User: The target is the DNA starvation/stationary phase protection protein from Chloroflexota.

Target sequence: MATQHEVRQERNVVRDNPFGLPQDTASQMVTLLNQDLASMFTLYHQYHKHHWIVEGAQFLELHLLLEEHYTQLHEQFDEVAERIVSLGGLPVTGPTQIEQHAYIQHEPEGMFDLREMLEHDVDMECTIADTMRGHIATANELGDYGSETMLKTILEQTEKRAAFLEKHLMRESLSKRIPAK

Starting minibinder: MSTKPLDEEEYEKAALEVSLEYLAEKAKGNSDEAYKEWYRKLSNVSDRYIAYLEEELAKNEKEEGQ

Folding the sequences together gives this model.
Amino acid sequence: MATQHEVRQERNVVRDNPFGLPQDTASQMVTLLNQDLASMFTLYHQYHKHHWIVEGAQFLELHLLLEEHYTQLHEQFDEVAERIVSLGGLPVTGPTQIEQHAYIQHEPEGMFDLREMLEHDVDMECTIADTMRGHIATANELGDYGSETMLKTILEQTEKRAAFLEKHLMRESLSKRIPAK
Amino acid sequence: MSTKPLDEEEYEKAALEVSLEYLAEKAKGNSDEAYKEWYRKLSNVSDRYIAYLEEELAKNEKEEGQ
């Protein structure tokens, strides 16, 4: 038996929340959090690709590191999505909608050198960190302290992931500057 | 934790050893604790290799400057 699709809530609509945040505050935050969600999803997929294809002498450590990074992102964007729902919104979930709402873009298809793959990941982490700082400031100004606290926790881990990758890039740069024997 | 610089061969062995320890502990069901220890140890091993690379670059710059 075929059923007609009935939309009980359009994705862009924000219902009242049970904890008394003004509806216009919740609506603005849902917009920002959906951008964060979509961007974290995008980086999650890119990290997963890099985890699958990484090669070379550093294979095992990078394989494990990249797995940890996308595992953290999964836990973190799940928190973001749950916050969106608690605010009365609906999270973006479809692949096309994720691409449209993200403020970062998945790298082109194909295989890049290890350095380039890690540079792409660092650039995305840094872009997320910069954007999330703005969203934290907005959450504070609007009185959405719950979203502010969540985003500050995520930001700390975003910065740690970027710093760890930067350490690897620094090692590679230094290694290239030492004459071969 | 040691801060003694590691050359490339020592770094590669240490990074492998730390990662294998993590896999062994993860298999025992201690995933969260194993990860924290692995992250800490791998960061230390990386810093020690960076220290070695910085020392080697300083030696090369001294020789060229003379």

All structures and outcomes here are computed predictions, untested by experiment.

What happens in the first step, with Y11W, L53F and E54Q in the binder?

Reply: The variant underperforms the start in silico. Neither can be placed reliably on the target, so contacts offer no explanation, and the swaps are dropped.

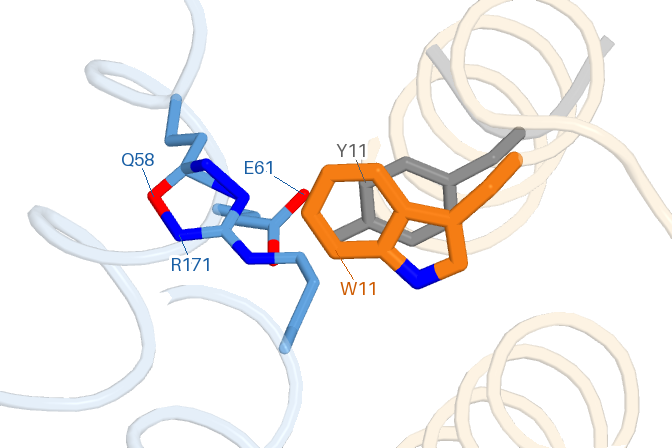
Y11W near target Gln58, Glu61 and Arg171, with the old side chain gray, the new one orange and target residues blue. Each close-up shows one of several predicted models, with close polar atoms joined by dashes; the description keeps to bonds found in a majority of the models.

User: What about D47G, in the second helix?

Reply: It is predicted to bind worse, so the start stays. The binding mode remains uncertain, though glycine may loosen the helix.

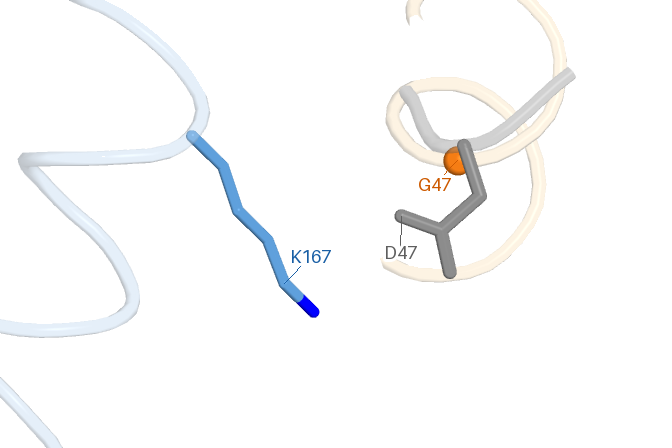
D47G near target Lys167.

User: And S43W, a turn earlier?

Reply: This swap is computed to be unfavorable and is discarded. With no dependable placement, the reason is unclear.

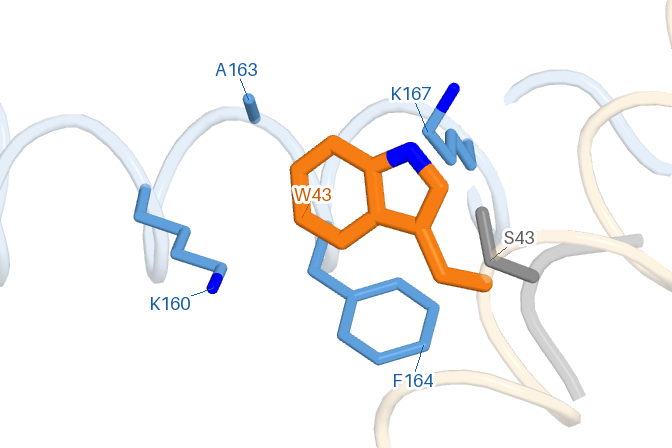
S43W near target Lys160, Phe164 and Lys167.

User: What do A15K and N60H do together?

Reply: Predicted affinity rises, making this the best design so far. A defined interface appears: in the binder's first helix, Lys15 lies against target Glu61 and forms a salt bridge with it, while His60 in the second helix rests on target Pro179. Either or both could be anchoring the binder.

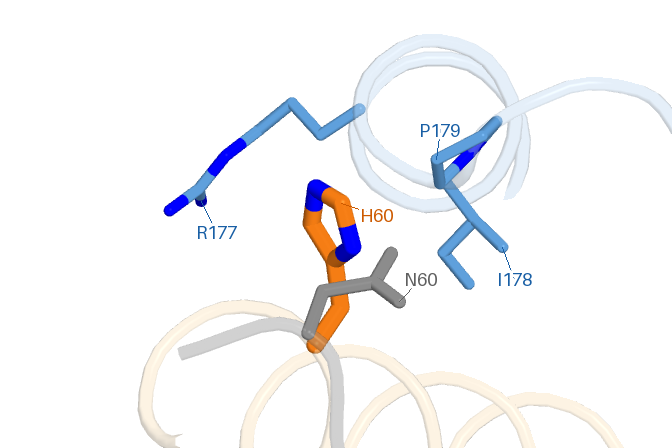
N60H near target Arg177, Ile178 and Pro179.

User: Building on that, how do K15S and W38A fare?

Reply: They come out behind in the prediction and are not kept. Serine cannot form the salt bridge to target Glu61, and alanine offers little of the surface that binder Trp38 lays against target Leu64 and Leu65. The placement becomes uncertain again, possibly from both losses.

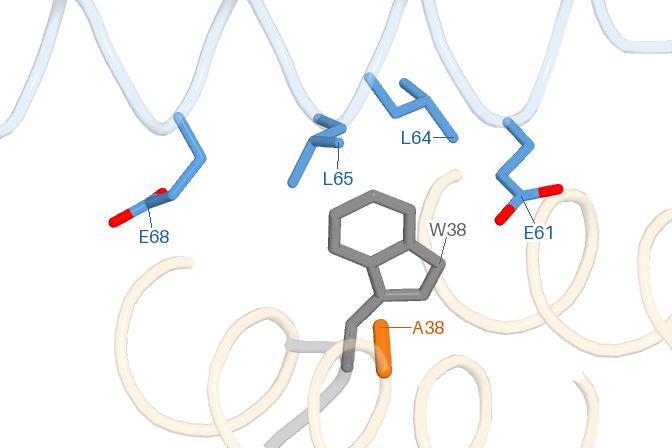
W38A near target Glu61, Leu64, Leu65 and Glu68.

User: What about K15S with W38V and L53Q?

Reply: Predicted affinity falls sharply, so all are dropped. Besides removing the lysine and tryptophan, this step replaces binder Leu53, which sits against target Leu174 and Ile178. No reliable arrangement remains, and no single swap can be blamed.

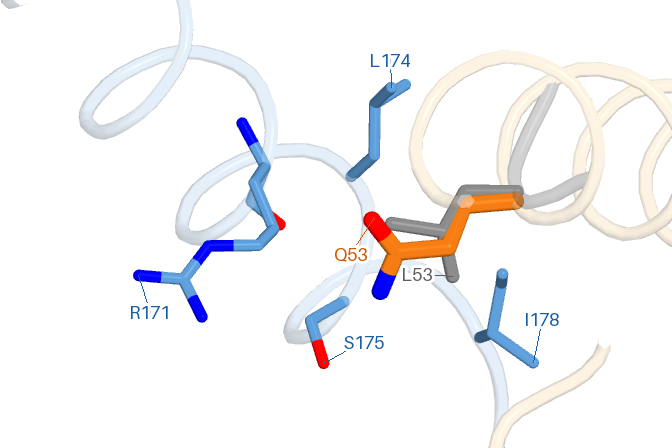
L53Q overlaid on the earlier design's pose, near target Arg171, Leu174, Ser175 and Ile178.

User: And K15Y alone?

Reply: It is predicted to bind worse, and binder Lys15 stays. Changing only this residue is enough to unsettle the modelled complex. Tyrosine has bulk but no positive charge, which suggests that the pairing with target Glu61 matters.

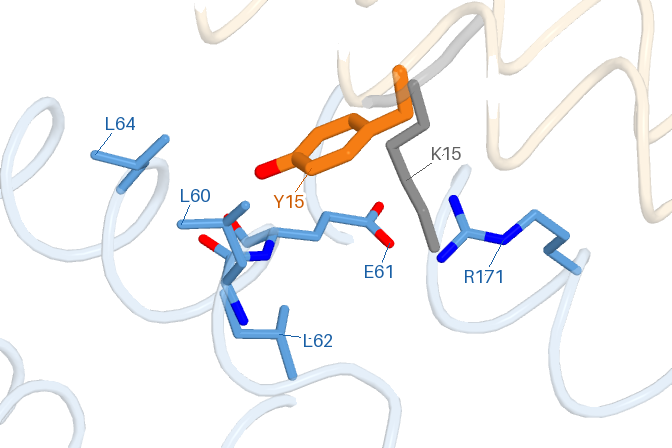
K15Y near target Leu60, Glu61, Leu64 and Arg171.

User: How about K15V with Y39F?

Reply: The pair underperforms in silico and is set aside, with no trustworthy placement. Valine gives up the salt bridge. Binder Tyr39 contacts target Leu65, Glu68, His69, Lys160 and Phe164, and phenylalanine lacks the hydroxyl for its hydrogen bond to His69. Losing the lysine might alone explain the result.

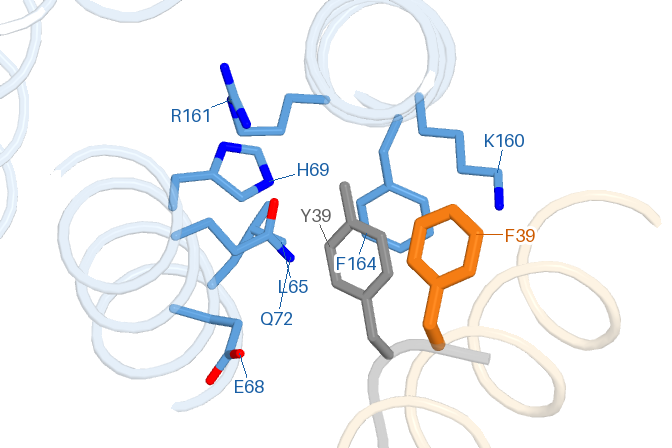
Y39F near target Leu65, Glu68, His69 and Phe164.

User: What does S46L do, midway along the second helix?

Reply: It is predicted to bind far better and is carried forward. Binder Ser46 makes no lasting contact, whereas leucine reaches target Lys167, His168 and Arg171. It probably fills a gap against the histidine ring and the hydrocarbon stems of the charged residues.

Nearby, binder Trp38 gains contact with target Glu61, and binder Ser43 trades its hydrogen bond to target Lys167 for packing. A potentially repulsive approach between binder Asp32 and target Glu75 also disappears.

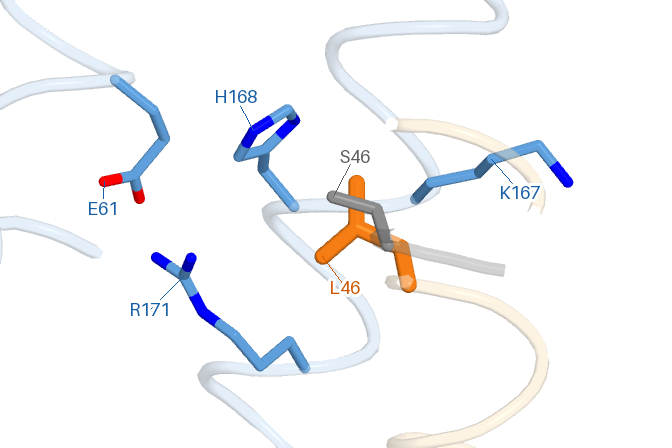
S46L near target Glu61, Lys167, His168 and Arg171.

User: And L57I, further along that helix?

Reply: The swap is computed to be favorable and joins the best design so far. Binder Leu57 meets only target Arg177, while isoleucine also reaches Leu174 and Ile178. Its different branching seems to suit this hydrophobic patch, although binder Glu54 loses touch with target Leu174.

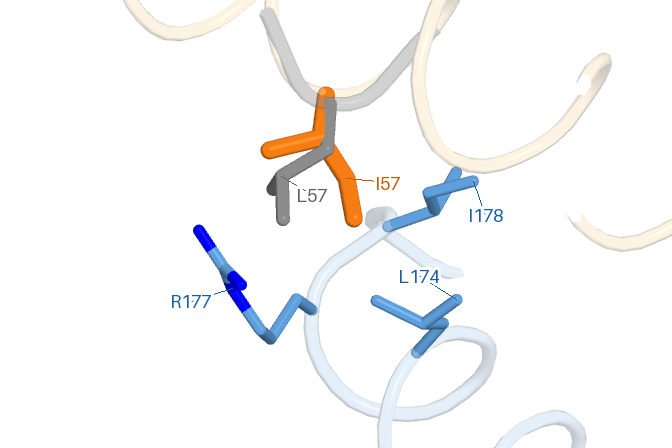
L57I near target Leu174, Arg177 and Ile178.

User: What comes of W38F?

Reply: Predicted affinity falls, so the tryptophan stays. The smaller ring keeps target Leu64 and Leu65 but no longer reaches Glu61 or Phe164. That loss apparently outweighs gains in the binder's first helix, where Tyr11 hydrogen bonds to target Gln58, Lys15 bonds to the backbone of target Ala57, and Ser19 meets target Leu60.

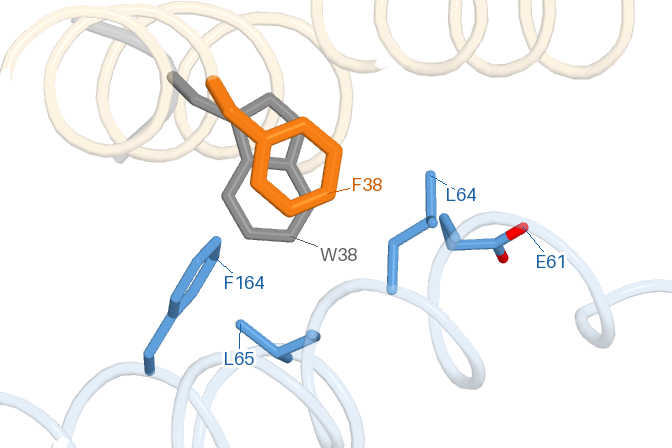
W38F near target Glu61, Leu64, Leu65 and Phe164.

User: What if W38F comes with Y35S and L53Q?

Reply: This combination comes out ahead in the prediction, and all three are kept. Binder Ser35 hydrogen bonds to target Glu68, where tyrosine only packed. Binder Gln53 preserves the leucine's contacts with target Arg171, Leu174 and Ile178, and its amide adds hydrogen bonds to Ser175 and the Arg171 backbone. Binder Phe38 now holds target Glu61 along with Leu64 and Leu65.

Elsewhere, binder Tyr22 settles against target Glu68, while binder Tyr39 leaves target Lys160 and gains Leu65. Since W38F alone is computed to be unfavorable, the other swaps probably compensate or change its surroundings, but their shares cannot be separated.

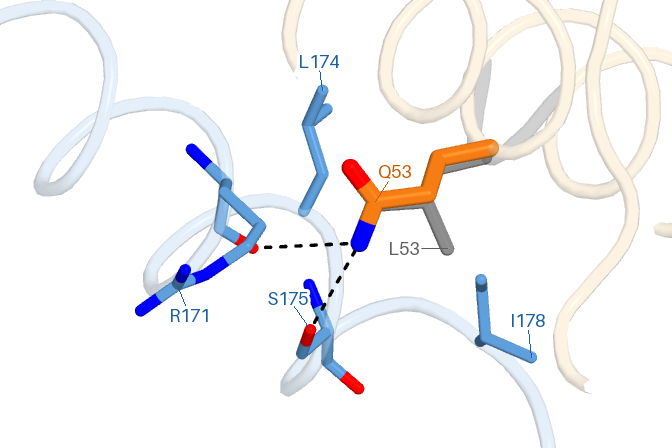
L53Q near target Arg171, Leu174, Ser175 and Ile178.

User: How do L16I and Y22N fare, in the first helix?

Reply: They underperform by a wide margin in silico and are dropped. The binder loses its well-defined position. Its Leu16 only grazes target Leu60, but its Tyr22 lies across target Leu64 and Glu68 and hydrogen bonds to the latter. Losing that ring is the likelier cause, though neither swap is tried alone.

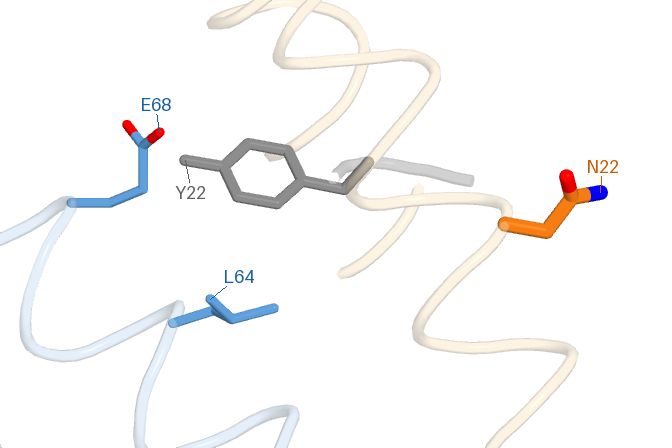
Y22N overlaid on the earlier design's pose, near target Leu64 and Glu68.

User: What about Y39L, L46W and E61K?

Reply: Predicted affinity is essentially unchanged, and the best design so far stands. Binder Trp46 keeps the leucine's current partners, target Phe164 and His168, and adds Leu62, Leu65 and Lys167. However, binder Leu39 retains only target Phe164, giving up the tyrosine's wider packing and its hydrogen bonds to His69 and Gln72. The binder's own Glu61 forms a salt bridge with target Arg177, and lysine puts a like charge there instead. Gains and losses may cancel.

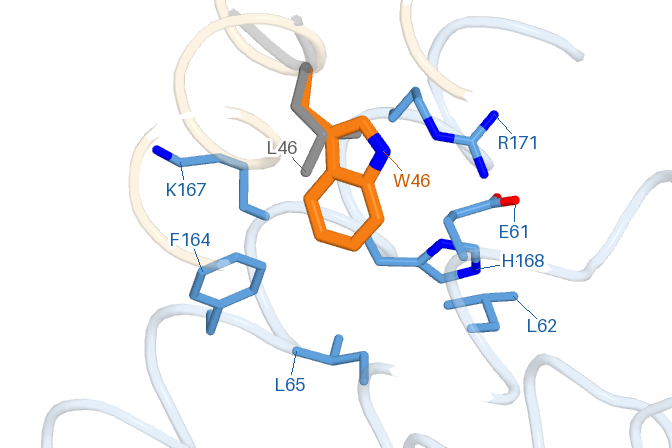
L46W near target Leu62, Leu65, Phe164, Lys167 and His168.

User: And D7N, in the loop before the first helix?

Reply: It makes no clear difference in the prediction and is not adopted. Neither side chain engages the target consistently, which fits the result.

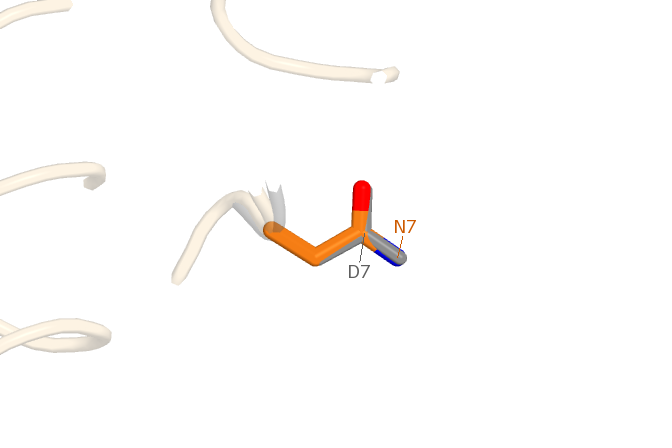
D7N, with no target residue close enough to show.

User: What does E64G do, near the binder's C-terminus?

Reply: The variant is predicted to bind worse, so the glutamate stays. Neither residue has a lasting target contact, so any effect is probably indirect. Binder Ile50 loses contact with target Leu174, perhaps because glycine frays the helix end.

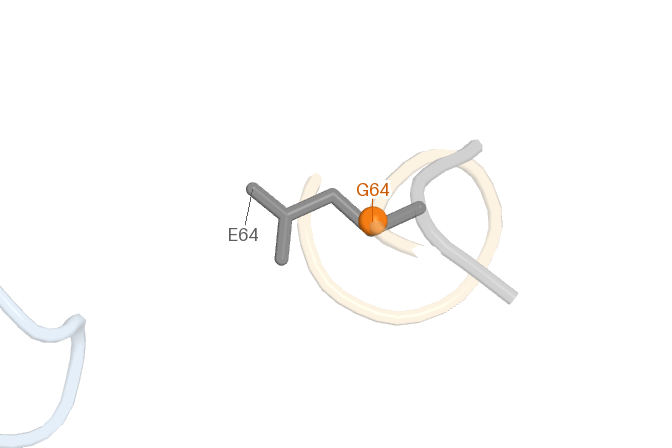
E64G, with no target residue close enough to show.

User: Which design is best overall?

Reply: The one carrying A15K, Y35S, W38F, S46L, L53Q, L57I and N60H. It is predicted to bind far better than the start, with a confidently modelled interface.

Final sequence: MSTKPLDEEEYEKAKLEVSLEYLAEKAKGNSDEASKEFYRKLSNVLDRYIAYQEEEIAKHEKEEGQ

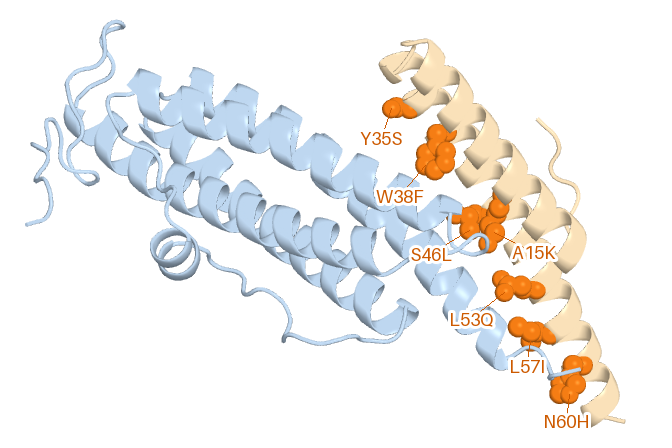
The final complex, with the target pale blue, the binder pale orange and side chains that differ from the start as orange spheres.

User: What does this target want from a binder?

Reply: The predictions favor a hydrophobic center supported by well-placed polar partners. The clearest single gains come from binder Leu46, which ends up against target Phe164 and His168, and binder Ile57, against target Leu174 and Ile178. On the first helix, they favor a positive charge at position 15, facing target Glu61. Binder position 38 suits an aromatic ring over target Leu64 and Leu65, with tryptophan preferred when it is the only difference.

With less certainty, since they change only alongside other residues, the predictions support binder Tyr22 and Ser35 for hydrogen bonding to target Glu68, Tyr39 for target His69 and Gln72, Gln53 for target Ser175, and His60 for target Pro179. In the final model, binder Asp47 and Glu61 also pair with target Lys167 and Arg177, respectively.

The predictions argue against removing the charge at binder position 15, putting small side chains at 22 or 38, and introducing glycine into the second helix, even away from the interface.